Interviewer: An aromatic ring, a phenylalanine in a loop, marks the site on this target, an Xcc1710-like domain-containing protein from a Gammaproteobacteria bacterium.

The target sequence is: MELTKDNSNNNNFIKNYENHIVYIGNSVYKKNIIISRRKIDVWNIIGIESLSIDDFSLILDLNPEIVIVGTGDKFLSPNPEILYNLNNNNIGLEYMITESACKTFNVLLSENRNVVAALYL

The starting minibinder, 65 residues long, is: ERDLAELVKKFMPVFLKSRKKGNFAKFFEALDKEKLTWREYARVLRAFREIGAKLGSSSRIFRKQ

Folding the sequences together gives this model.
Amino acid sequence: MELTKDNSNNNNFIKNYENHIVYIGNSVYKKNIIISRRKIDVWNIIGIESLSIDDFSLILDLNPEIVIVGTGDKFLSPNPEILYNLNNNNIGLEYMITESACKTFNVLLSENRNVVAALYL
Amino acid sequence: ERDLAELVKKFMPVFLKSRKKGNFAKFFEALDKEKLTWREYARVLRAFREIGAKLGSSSRIFRKQ
């Protein structure tokens, strides 16, 4: 099925997160995703505990001011070198459980911030 | 819906400690444990973004543009 329209104002507000599924517009996402104001991409990672800076290449290409990482059903804070690297690029990084990441992303998006959410579902 | 003033009062100590340390992981962990509705979460987070902007913060989440 072709997506014929973006959300109102072409913004990727998250409608819901339930049972490891993210709902955005009329679309359903069951795989890990990178979401920004205008783009949604697959996030090809093995898992949160094995994240490396290479897993952030698409995110860095979006040139965000803030990155929110959703770590699934429980909080994880992997490899501290990732935080160091993003801070050196003037990018804020925060880890939280995925449900909270969805909520935080919506708040920041609603306040017109350049935010990216990287969600482990 | 829980009262915003009560929620802000509850989370203020961990917010201030996180701000002093420059690391908000424990603040977000505390919000996660409270099982807030989407609306409650948004109201709380917006309130702390305002507080952080007035107090100053190294975190991009708690700074105005």
């Amino acid at each position: 099925m072709e997506l014929t329209k973006d959300n109102s104002n072409n913004n990727n507000f998250i409608k819901n997160y339930e049972n490891h599924i993210v709902y955005i517009g009329n679309s359903v996402y069951k795989k890990n995703i990178i979401i920004s104001r205008r783009k949604i991409d697959v996030w090809n990672i093995i898992g949160i505990e094995s994240l490396s800076i290479d897993d952030f290449s698409l995110i860095l290409d979006l040139n965000p001011e803030i990155v929110i990482v959703g770590t699934g059903d429980k909080f994880l804070s992997p490899n501290p070198e990732i935080l160091y690297n993003l801070n050196n690029n003037n990018i804020g990084l925060e880890y939280m459980i995925t449900e909270s990441a969805c909520k935080t992303f919506n708040v920041l998006l609603s306040e017109n911030r350049n935010v990216v959410a990287a969600l482990y579902l | 819906e829980r009262d915003l003033a009560e929620l802000v009062k509850k989370f203020m100590p961990v917010f201030l400690k996180s701000r002093k340390k420059g690391n908000f992981a424990k603040f977000f962990e505390a919000l996660d444990k409270e099982k807030l509705t989407w609306r409650e979460y948004a109201r709380v987070l917006r309130a702390f973004r305002e507080i952080g902007a007035k107090l100053g913060s190294s975190s991009r989440i708690f700074r105005k543009q």

Designer: All the structures and binding outcomes here are computed, not measured.

Interviewer: In the model, do L to R at position 45 and R to E at position 49 tighten or loosen the complex?

Designer: They loosen the modelled complex greatly. In the binder's third helix, L45 rests against target T104 and V107, whereas arginine only grazes the surface. Binder R49 forms a salt bridge with target E111, and glutamate puts two negative charges together instead. Either substitution could be responsible.

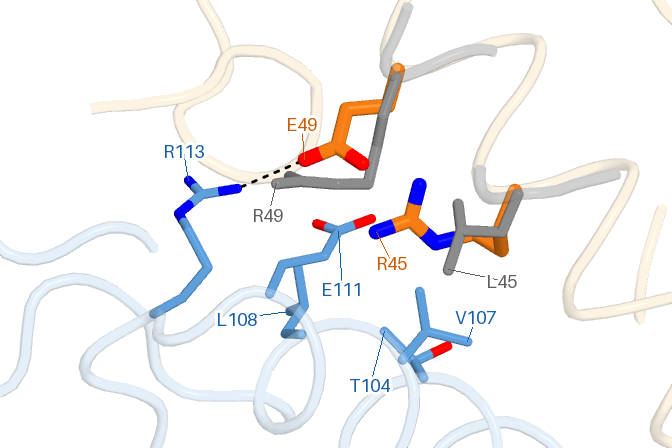
L to R at position 45 and R to E at position 49, with old side chains gray, new ones orange, and target residues including T104, V107 and E111 blue. Here and below, any dashes link polar atoms that lie close in one sampled model; the text counts only contacts that most of the models share.

Interviewer: Would a variant with L to K at position 45 and Q to M at position 65 bind better or worse?

Designer: Far worse; predicted binding drops sharply. The model cannot place this variant reliably, so contacts offer no explanation. Both variants put a charge where binder L45 packs, which is suggestive, but neither isolates it.

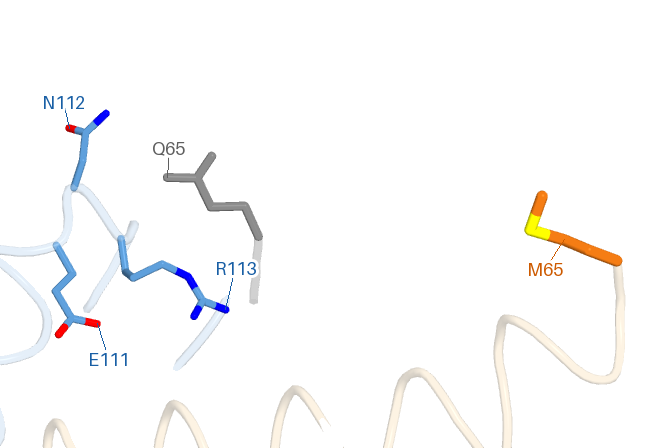
Q to M at position 65, overlaid on the earlier design's pose, near target N112 and R113.

Interviewer: What is your verdict on F to L at position 28 with Q to L at position 65?

Designer: Unfavourable; predicted binding goes down. F28, in the binder's second helix, touches target E94 and M96, while leucine reaches only M96. The binder's last residue skims target R113 either way. The lost packing may matter, though binder R60 and I61 gain contacts.

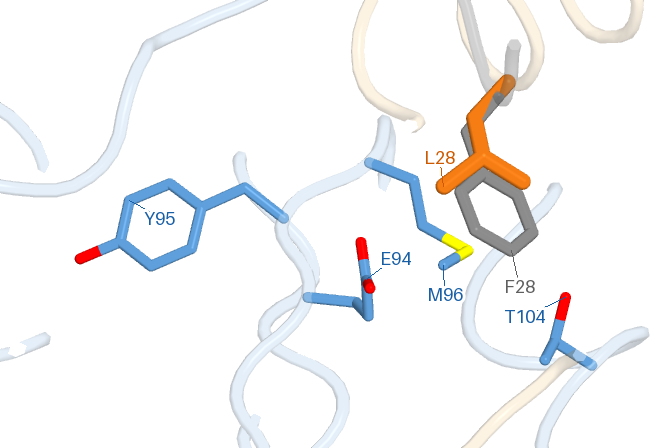
F to L at position 28, with target E94 and M96.

Interviewer: Does I to L at position 61 tighten or loosen the complex?

Designer: It tightens the modelled complex, and this becomes the working design. In this binder loop, isoleucine contacts target I68 and E94; leucine lies against I66, E94 and L108. Moving the branch one carbon outward seems to suit that largely hydrophobic patch, even though binder R60 and R63 lose backbone hydrogen bonds to target R113.

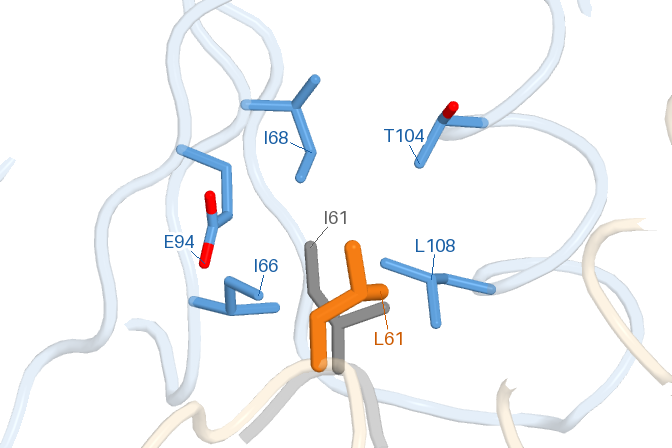
I to L at position 61, with target I66, I68, E94 and L108.

Interviewer: Suppose I order E to Q at position 29 with D to A at position 32. Better or worse?

Designer: Better; predicted binding improves, and both join the working design. Binder E29 has no stable partner, but glutamine leans on F75, the target's loop phenylalanine. Alanine keeps the contact with target I97 while giving up aspartate's hydrogen bond to S100. The new packing or the removal of two negative charges may help; the credit cannot be divided.

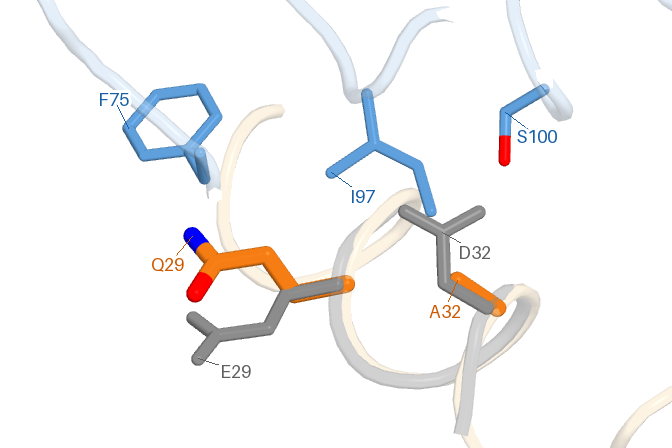
E to Q at position 29 and D to A at position 32, with target F75, I97 and S100.

Interviewer: How do you judge Y to K at position 41?

Designer: Strongly unfavourable; predicted binding falls a long way. Binder Y41 lies across target S100, K103 and T104 and hydrogen-bonds to T104. The lysine variant has no dependable placement, so I can only infer that a flexible, positive chain beside target K103 is a poor replacement for the ring.

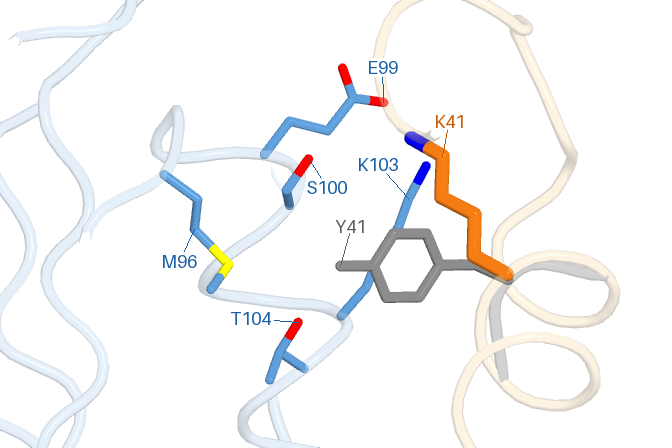
Y to K at position 41, overlaid on the earlier design's pose, near target S100, K103 and T104.

Interviewer: And does Y to W at position 41 tighten or loosen things?

Designer: Neither; the modelled complex is about as tight, so tyrosine stays. Tryptophan still covers target S100 and K103 and hydrogen-bonds to T104, although it and binder L61 no longer pack against T104. A larger ring appears to be tolerated.

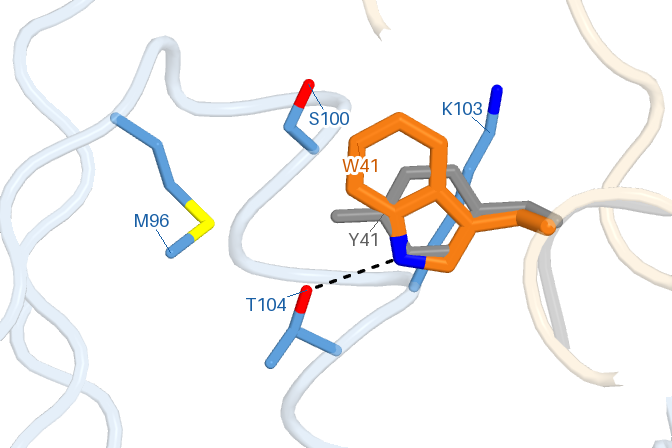
Y to W at position 41, with target S100, K103 and T104.

Interviewer: Would R to V at position 60 with L to P at position 61 bind better or worse than the working design?

Designer: Worse; predicted binding drops. Binder R60 lies along target N90 and G92, hydrogen-bonding to the N90 backbone, and binder L61 meets target I66, E94, T104 and L108. Neither replacement holds a lasting contact, and binder S59 loses its hydrogen bond to target E94. Proline may also distort the loop.

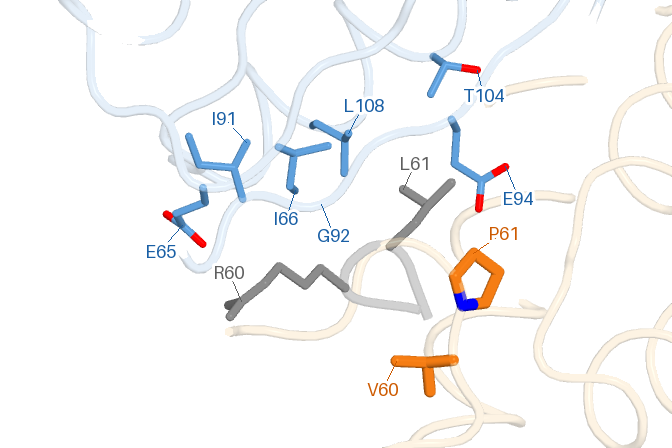
R to V at position 60 and L to P at position 61, with target I66, G92, E94 and L108.

Interviewer: Your verdict on A to I at position 32?

Designer: Unfavourable; computed binding goes down. Isoleucine touches target E99 and S100 as well as I97, but other contacts suffer. Binder Q29 leaves target F75, binder Y41 leaves target S100, and binder L36 loses its backbone hydrogen bond to target K103. The added bulk probably props the surfaces apart.

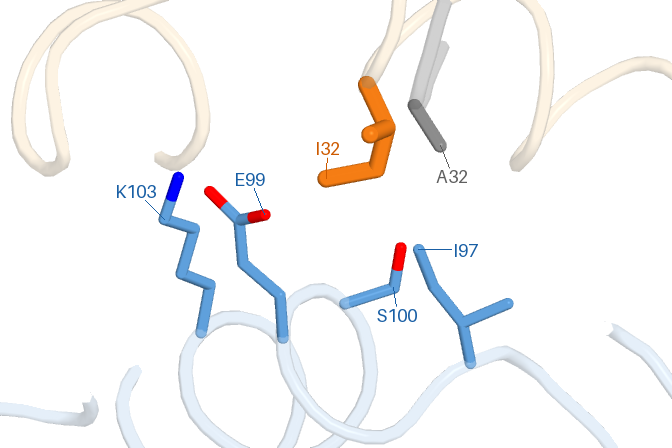
A to I at position 32, with target I97, E99, S100 and K103.

Interviewer: Is the complex tighter or looser with Y to F at position 41?

Designer: Neither; predicted binding is about the same, and the working design stands. Phenylalanine keeps the packing against target S100, K103 and T104 without the hydrogen bond. That suggests the ring matters more than the hydroxyl.

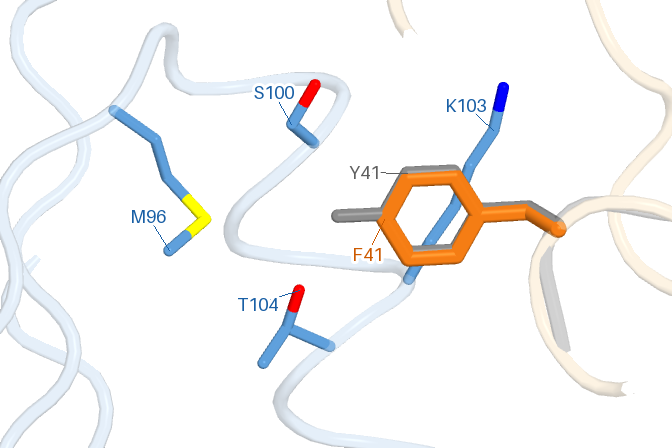
Y to F at position 41, with target S100, K103 and T104.

Interviewer: If I order L to F at position 36 with L to Q at position 61, should I expect better or worse?

Designer: Worse; modelled binding declines. Binder position 36 keeps its backbone hydrogen bond to target K103 with either side chain. Glutamine retains target I66 and E94 but loses T104 and L108, and the bond from binder S59 to target E94 disappears. A polar amide plausibly suits this patch less than leucine, though the phenylalanine could contribute.

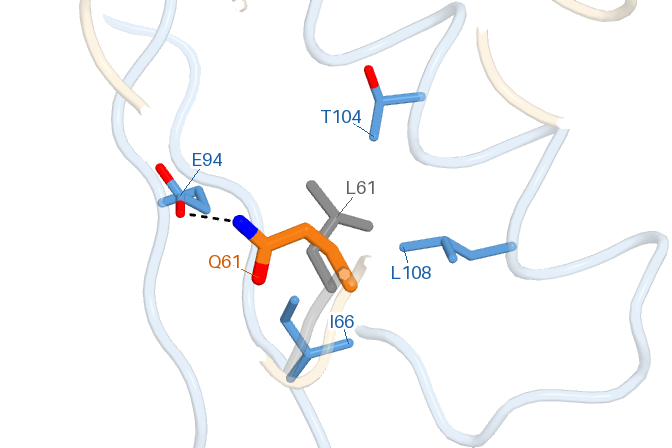
L to Q at position 61, with target I66, E94, T104 and L108.

Interviewer: How would you rate A to V at position 25?

Designer: Neutral; predicted binding is flat, so alanine stays. Both side chains sit against target F75, and valine's extra carbons find no new partner.

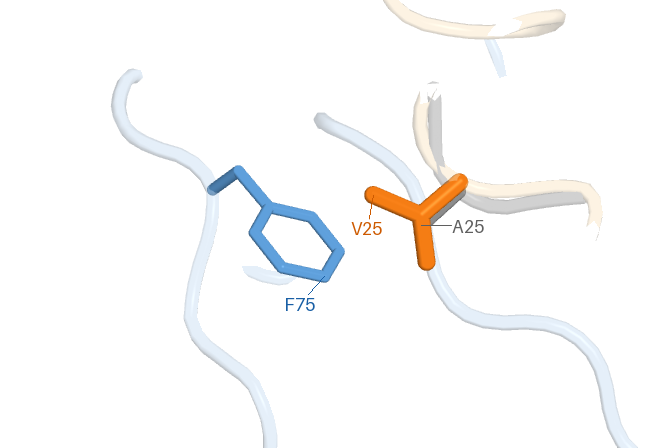
A to V at position 25, with target F75.

Interviewer: Do Y to W at position 41 and R to K at position 46 together tighten or loosen the complex?

Designer: Neither; the modelled complex holds about as well, and neither is kept. Tryptophan makes the same contacts as it does alone. Lysine exchanges arginine's hydrogen bond to target S110 and salt bridge with E111 for packing against V107, so those polar links look replaceable.

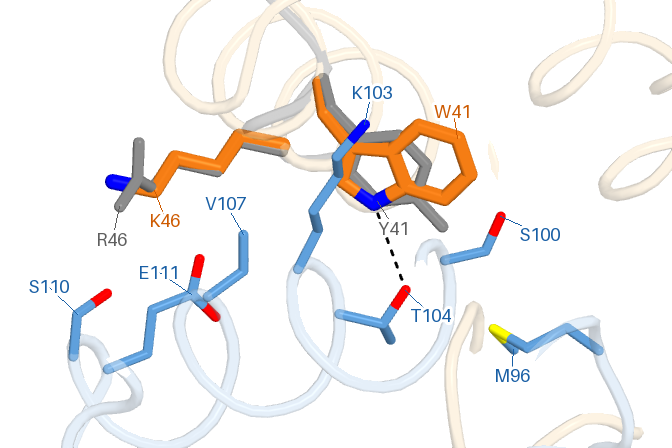
Y to W at position 41 and R to K at position 46, with target K103, T104, V107, S110 and E111.

Interviewer: Does the variant with Q to V at position 65 bind better or worse?

Designer: Neither, it's predicted to be about the same, and glutamine remains. Valine still touches target R113 but lacks glutamine's hydrogen bond to it. At the end of the chain, that bond may be worth little.

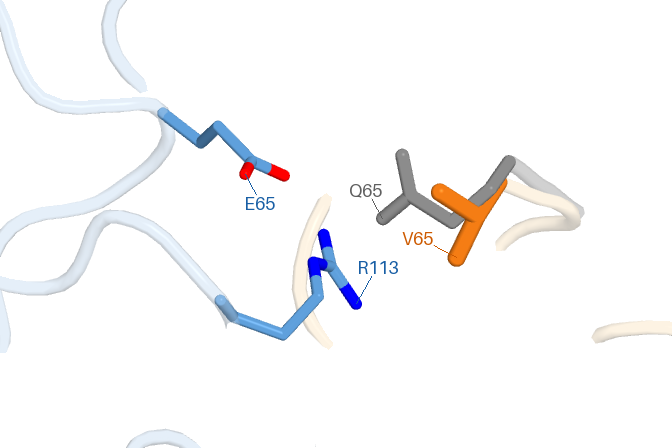
Q to V at position 65, with target E65 and R113.

Interviewer: What verdict does F to V at position 28 get?

Designer: Neutral; computed binding is level, and phenylalanine stays. In the working design, binder F28 packs only against target M96, which valine also reaches. The ring seems dispensable here, a caution against blaming its loss alone for the earlier variant with leucines at 28 and 65.

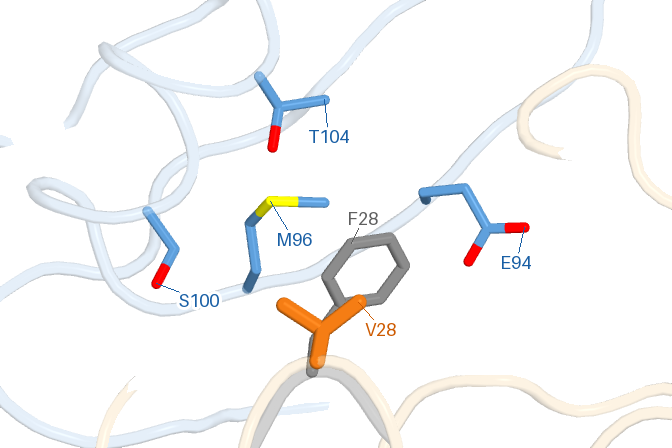
F to V at position 28, with target E94 and M96.

Interviewer: Tighter or looser with Y to E at position 41 and R to W at position 49?

Designer: Much looser in the model. Glutamate retains only target K103, losing S100 and T104. Tryptophan spreads over target V107, L108 and E111 but forfeits the salt bridge. Losing the ring at binder position 41 fits the other variants there as an explanation, although these two effects are not separated.

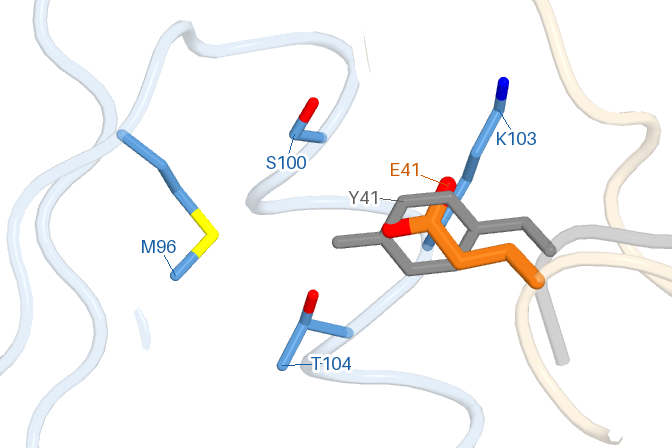
Y to E at position 41, with target S100, K103 and T104.

Interviewer: Which design comes out best overall?

Designer: The one carrying E to Q at position 29, D to A at position 32 and I to L at position 61. It is predicted to bind better than the start, with a confidently modelled interface.

Its sequence is: ERDLAELVKKFMPVFLKSRKKGNFAKFFQALAKEKLTWREYARVLRAFREIGAKLGSSSRLFRKQ

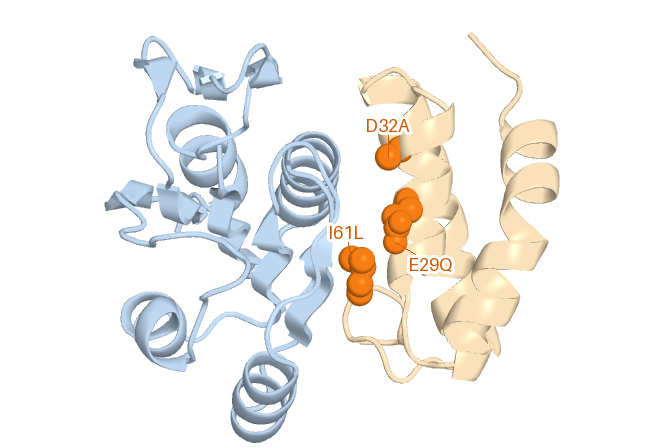
The whole final complex, with the target pale blue, the binder pale orange and side chains that differ from the start as orange spheres.

Interviewer: So what does this target want from a binder?

Designer: The predictions favour an aromatic ring at binder position 41, against the target helix bearing S100, K103 and T104, and leucine at 61, reaching target I66 and L108. They favour a small residue at 32 beside target I97, paired with glutamine at 29 on target F75. Binder L45, R49 and R60 look worth keeping for hydrophobic packing, a salt bridge and a hydrogen bond respectively, though that evidence comes only from paired substitutions. Binder positions 25, 28, 46 and 65 show some latitude.

The predictions argue against a charged residue at 41 or branched bulk at 32 and, less certainly, against positive charge at 45, an acid facing target E111, and proline or glutamine at 61.